A protein surface made largely of helical leucines, isoleucines and valines, interrupted by arginines, poses a double problem: a partner must cover nonpolar side chains closely while accommodating the charges among them. The target here, a bacterial serine acetyltransferase, presents such a site to a 90-residue helical minibinder. All structures and outcomes are computed, and none is measured by experiment.

Target sequence: MIAACRGDPAARSVDEVLLCYPSITAVIHHRLAYRLYTLGVPLLARIIAELAHARTGIDIHPGARIGAGFFIDHGTGVVIGETAVIGERVRLYQAVTLGAKRFPVEANGDLQKGLARHPILEDDVVVYAGATILGRGTIGRGSTIGGNVWLTQRVPADSHVTQASTQQHAGGADITAIARMGR

Starting binder: DEFDKLFELIVAILSELAPELLERADKLTEKEIELLKKVFKEFFDKLKDAAEENGSNAKKIIEEAEKINEAQFDKALKNNRAFRKKFKKR

Predicted starting complex, target first:
Amino acid sequence: MIAACRGDPAARSVDEVLLCYPSITAVIHHRLAYRLYTLGVPLLARIIAELAHARTGIDIHPGARIGAGFFIDHGTGVVIGETAVIGERVRLYQAVTLGAKRFPVEANGDLQKGLARHPILEDDVVVYAGATILGRGTIGRGSTIGGNVWLTQRVPADSHVTQASTQQHAGGADITAIARMGR
Amino acid sequence: DEFDKLFELIVAILSELAPELLERADKLTEKEIELLKKVFKEFFDKLKDAAEENGSNAKKIIEEAEKINEAQFDKALKNNRAFRKKFKKR
């Protein structure tokens, strides 16, 4: 976290540290909540996560596994689901959702719970503002997910996915942009 | 330096969070309060190590905050034990 906050060598004032405050608050709360969650105290973990959500607008489920160097820029509206796995040095911007697609339903009509259903973000991934990543797909290391992208499938390492590269229609022809897959 | 300010901010976050959780101490079991104390101590230990590794002047402030934090948890445990023994609620 400290290294991620200082990743801009021009940012060396107290005011610049305060710009990191929402990320620092959210991550500190999450580290405490995660520790308690794994120790079998999920209600207390949930309380800590809700306090962080109220203060920062960042909603990280206590069960999310998050590596070192995690950083959230601005942060308002970020949602990270219970089974999300986030590698090292990952950056998220505001309003990013790491969610589930649909919950499988058991034969008795109840939702299956506890299943791994949230994304995996590998090391050094950057997810720009407003992107929504749903389901258990892996976003390969070093990838960049552009702003407002809606993504439900895996992405290879070192990909650069943009809104134009997912699907668009233009004037009587489809414009299908190709993400940098298979690098 | 900026390390000192960053550590001061983190200490402030922990120092505000602990009392907020302890306001709920009558709803927490003795074991839950003990686990909270353990987790906070682990975080303070990591902060002290990080301050040393980065040559920060914040180590003293971290140690002072840790001391206050431990006293808060010890008081909460004492009150929780006395409350449960006297009123037998939980």

Each trial mutates the reference, the best design so far, which changes only when a variant improves on it. Residues belong to the binder unless assigned to the target.

The first trial, L21W/V39A, alters L21, which lies against target I48, and V39, which meets target L32, R35 and L36. Basically, the pair pushes predicted binding sharply downward. No reliable binding arrangement emerges; tryptophan may crowd one nonpolar contact while alanine underfills another.

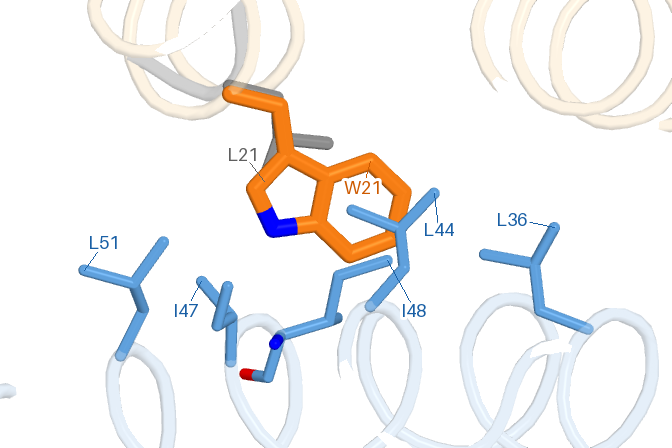
L21W overlaid on the earlier pose near target L44, I47 and I48, with the old side chain gray, the new orange and target residues blue. In every panel, a dashed line is a polar contact in that particular model; some don't hold up in repeat predictions, and the text doesn't count them.

E20N/V39F changes V39 again, along with E20, the salt-bridge partner of target R55. The substitutions greatly reduce predicted affinity. Neutral N20 only grazes R55, while F39 additionally reaches target L39. Lost charge pairing or excess bulk could be responsible.

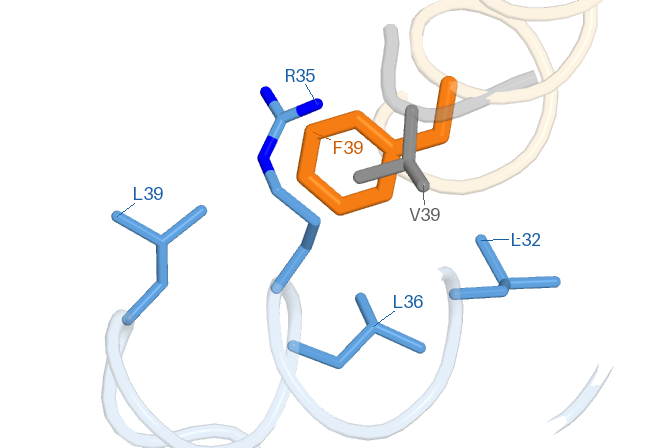
V39F beside target L32, R35, L36 and L39.

In L17F/L35I, the original leucines respectively contact target H29 and skim target L36, L39 and V41. Here modelled binding goes down steeply. F17 adds target L32 and I48, and I35 settles against V41, so wider contact evidently need not mean better fit.

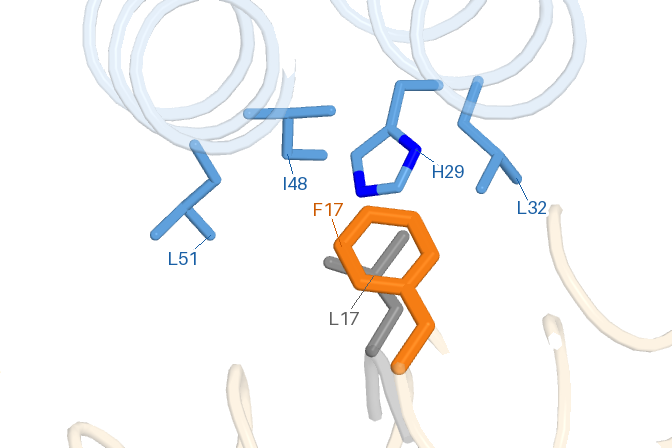
L17F among target H29, L32, I48 and L51.

F3L/L6I changes two first-helix residues resting on target I2. It makes predicted binding essentially no different. L3 loosens from I2, I6 adds target C5, and E2 loses its salt bridge to target R6, suggesting a forgiving end of the interface.

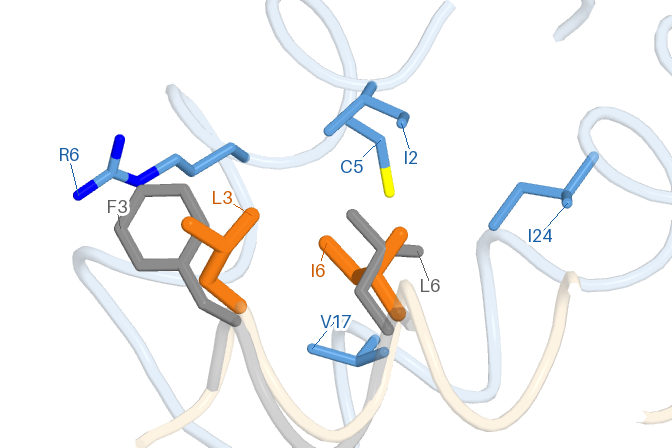
F3L and L6I near target I2, C5 and R6.

L9R/L28F replaces L9, which contacts target Y21 and I24, and loop residue L28, which just brushes target L44. Predicted engagement of the target intensifies, and this variant becomes the reference. R9 lies along target L18 and Y21, while F28 covers target L43, L44 and I47. The larger ring plausibly reaches nonpolar surface that leucine leaves uncovered, although the pair does not separate the contributions.

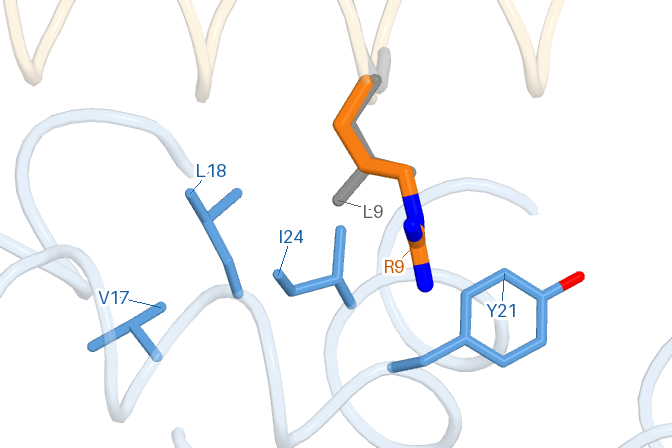
L9R beside target L18, Y21 and I24.

E20D/F43A shortens E20, which touches target L51 and pairs with R55, and F43, which contacts target M1, I28 and L32. The computed effect on binding is neutral. D20 keeps the salt bridge, whereas A43 hardly reaches L32. Charge may matter more than length at position 20, and the ring at 43 appears dispensable in this combination.

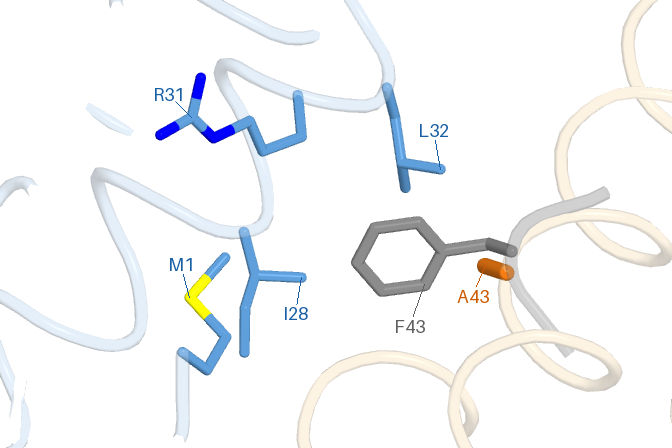
F43A near target M1, I28, R31 and L32.

E2K/E42M removes two acids, E2 beside target V14 and E42 paired with target R35. Basically, predicted binding goes nowhere. K2 makes only glancing contact, and M42 lies against R35, where nonpolar contact may offset the lost salt bridge.

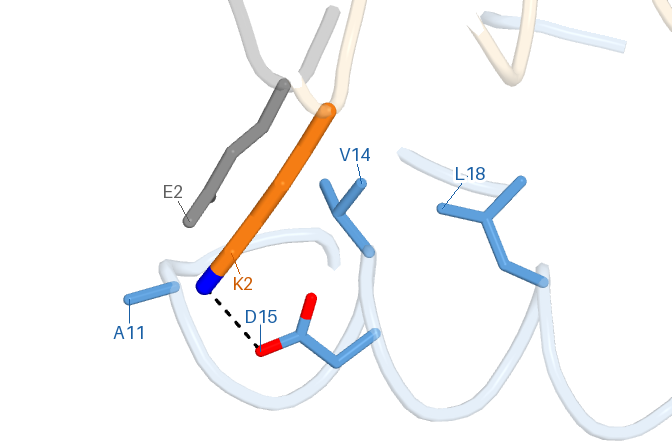
E2K near target V14, D15 and L18.

E32S/F40M alters second-helix residues contacting target V41 and L32, respectively. These substitutions reduce predicted affinity. M40 still meets L32, but S32 scarcely reaches target V41 and L44. Serine may cover too little surface, or methionine may replace the ring poorly.

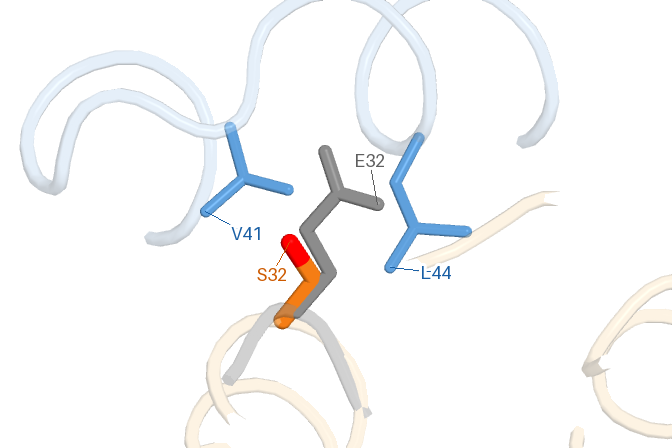
E32S beside target V41 and L44.

L21R/L36N changes the leucine against target I48 and the one against target L36 and L44. Modelled binding falls drastically, and no dependable complex is obtained. Burying a charge and an amide against hydrocarbon would strip them of water without supplying polar partners, a likely explanation.

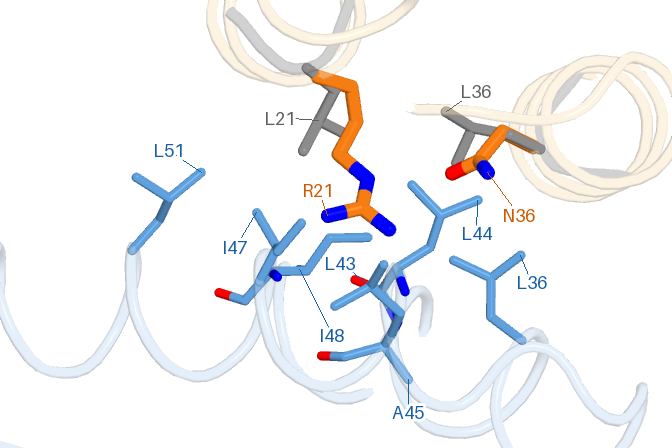
L21R and L36N overlaid on the earlier pose near target L36, L44 and I48.

K27E/A50D replaces K27, which has no persistent target contact, and A50, which grazes target I2. The pair makes predicted binding stronger and joins L9R/L28F in the reference. E27 remains out of contact and D50 merely brushes target M1, so the contacts do not explain the gain. Added negative charge might suit the site's arginines.

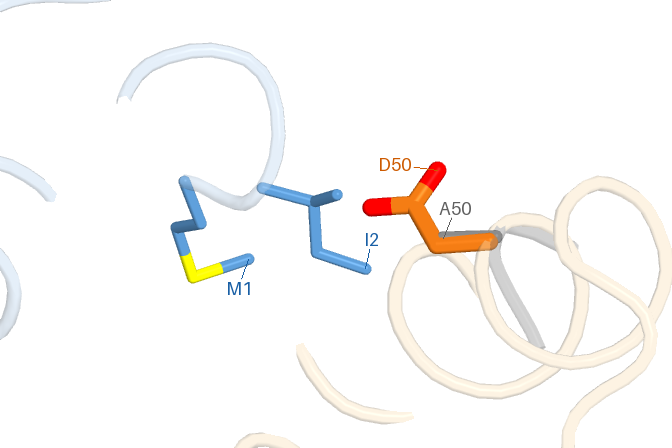
A50D near target M1 and I2.

F40V/K89I changes F40, now only lightly touching target L32, and K89, which lacks steady target contact. Predicted engagement wanes. The new side chains are similarly uninvolved, but binder L36 loses target L36. Since both replacements of F40 accompany losses, its ring may help position the second helix.

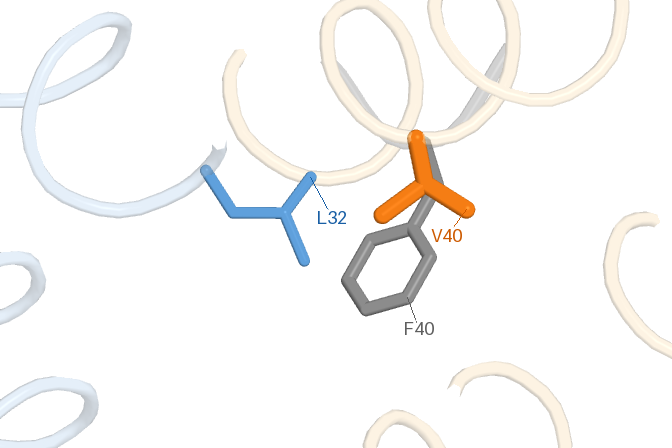
F40V beside target L32.

L6H/A82K alters L6, against target I2, and A82, a third-helix residue outside the interface. Judged against the reference, the predicted effect is neutral. H6 contacts target I24 instead and K82 remains uninvolved, again suggesting latitude at position 6.

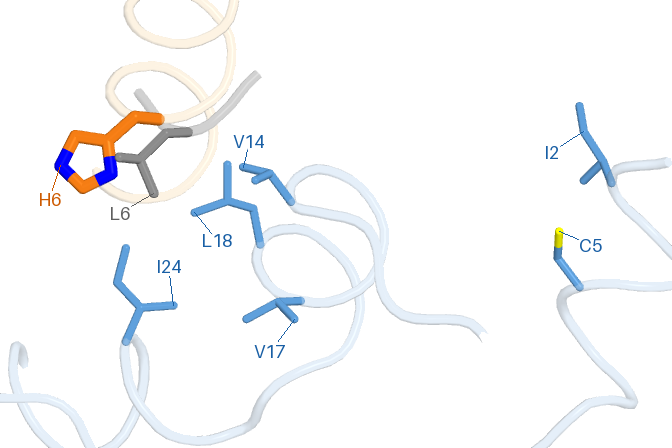
L6H among target I2, C5 and I24.

K31R/K41L replaces two second-helix lysines without lasting target contacts. Basically, computed binding stays level. R31 skims target L39 and V41, probably too lightly to matter, and L41 finds no steady partner.

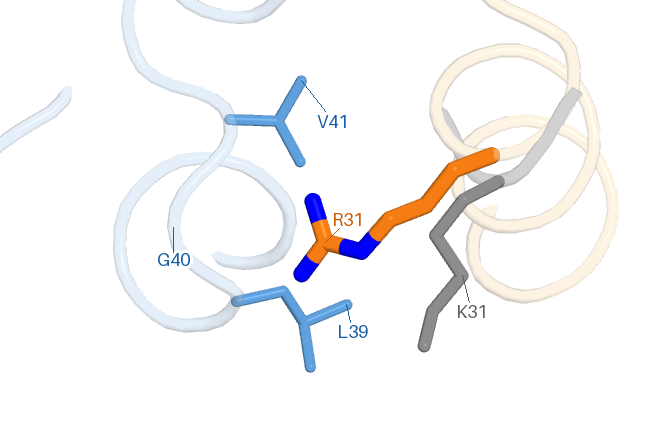
K31R near target L39, G40 and V41.

P19A/A58M likewise changes residues outside the interface, in the first and third helices. The substitutions are neutral with respect to predicted affinity. Neither new side chain engages the target, which probably accounts for the indifference.

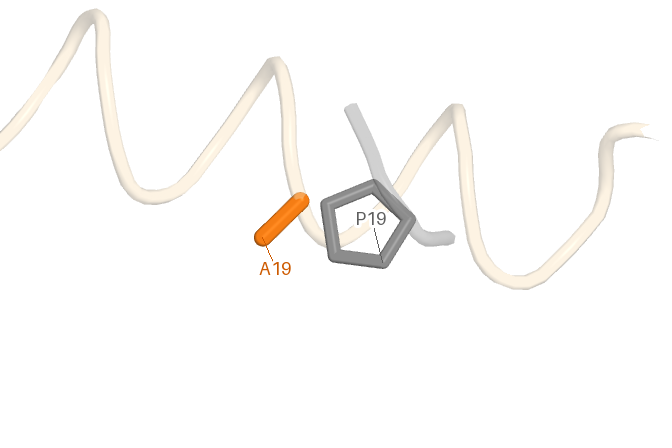
P19A, with no target residue close enough to be drawn.

R9L/K41L reverts R9, which lies against target Y21, and again replaces the noncontacting K41. Predicted binding stays put. L9 contacts Y21 and regains target I24. Because K41L has also appeared in another neutral pair, arginine and leucine seem comparable here, pointing indirectly to F28 as the source of the L9R/L28F gain.

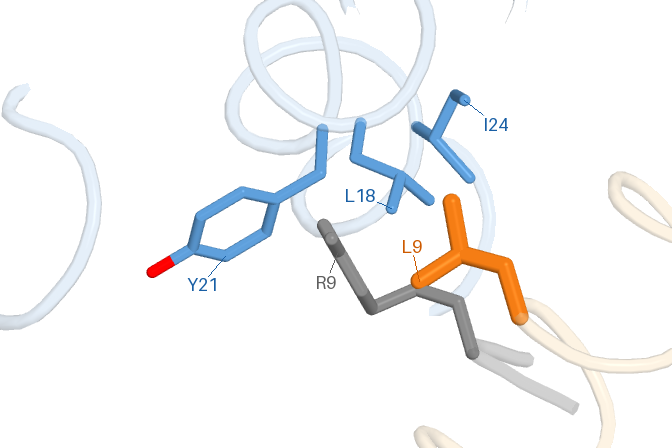
R9L beside target L18, Y21 and I24.

L17I/E32Y changes the residues contacting target H29 and V41, respectively. It makes modelled binding weaker. I17 adds target L32 and Y32 adds target L44, but V39 loses L32, so the new shapes may disturb neighboring contacts.

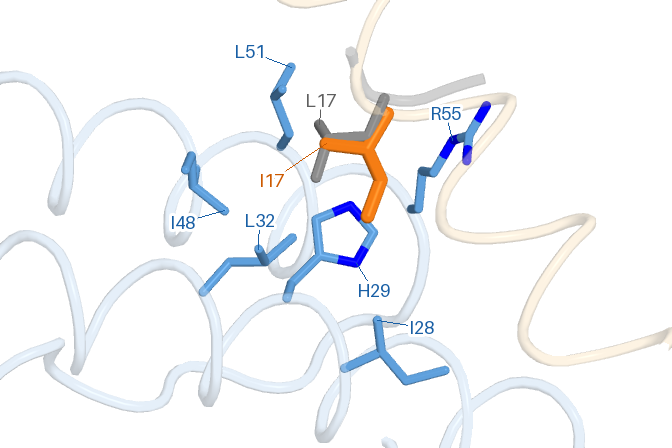
L17I among target I28, H29, L32 and I48.

I10V/F43I trims I10, against target I28, and F43, against target R31 and L32. Predicted engagement declines. V10 keeps I28, while I43 keeps only L32. Given the earlier tolerance of alanine at 43, ring loss alone is an unconvincing cause; β-branching there, which helices disfavor, or the smaller V10 could be responsible.

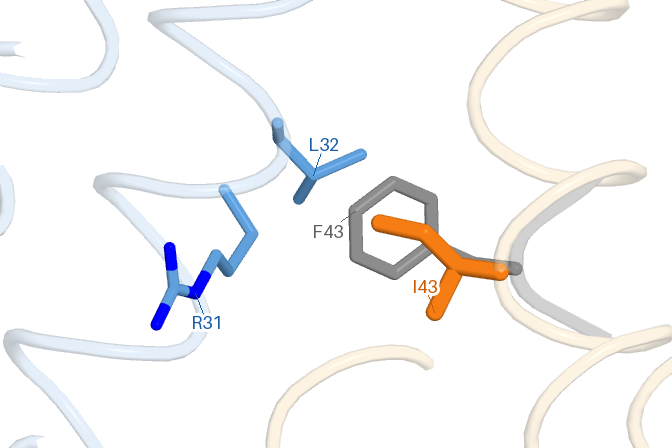
F43I beside target R31 and L32.

E42K/F43V replaces the same phenylalanine and the acid paired with target R35. The predicted effect on binding is a large reduction. K42 puts positive charge beside R35, and V43 contacts only target L32. Since uncharged methionine is tolerated at 42, repulsion is a likelier cause than the missing salt bridge, perhaps compounded by β-branching at 43.

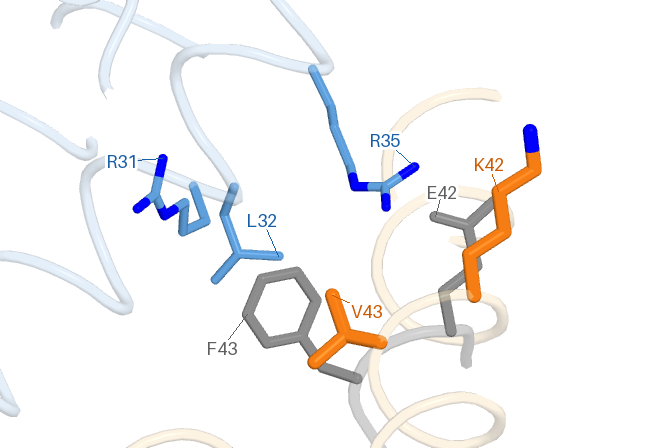
E42K and F43V near target R31, L32 and R35.

The best design overall carries L9R/K27E/L28F/A50D, is predicted to bind better than the start, and has a confidently modelled interface.

Final binder: DEFDKLFERIVAILSELAPELLERADEFTEKEIELLKKVFKEFFDKLKDDAEENGSNAKKIIEEAEKINEAQFDKALKNNRAFRKKFKKR

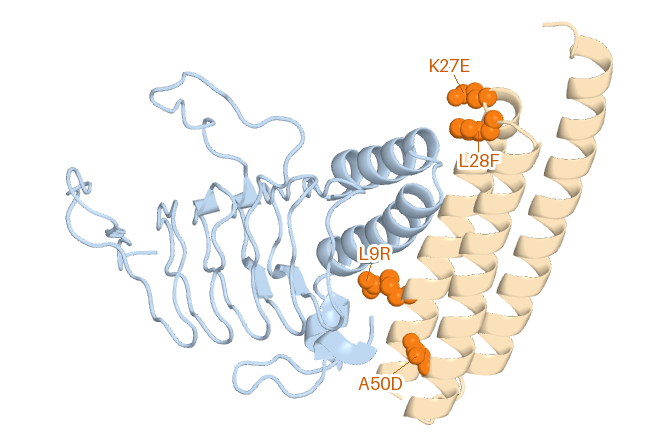
The final complex, with the target pale blue, the binder pale orange and side chains that differ from the start as orange spheres.

The predictions favor a closely fitted nonpolar face formed by two helices and their connecting loop, though paired mutations leave individual contributions uncertain. On the first helix, I10 and I13 cover target I28 and its neighbors, and leucines at 17 and 21 meet target H29 and I48. In the loop, phenylalanine at 28 is favored over target L44 and I47. On the second helix, L36 and a compact V39 cover target L32, L36 and L44, with E32 and F40 best retained.

Among charged positions, the predictions favor an acid of either length at 20, facing target R55, and an acidic or nonpolar residue at 42, facing target R35. Acids at 27 and 50 help as a pair, while positions 2, 3, 6 and 9 allow some variety. The changes to avoid are polar side chains at 21 and 36, large aromatics at 17, 21 and 39, alanine at 39, β-branching at 17 and 43, and positive charge at 42.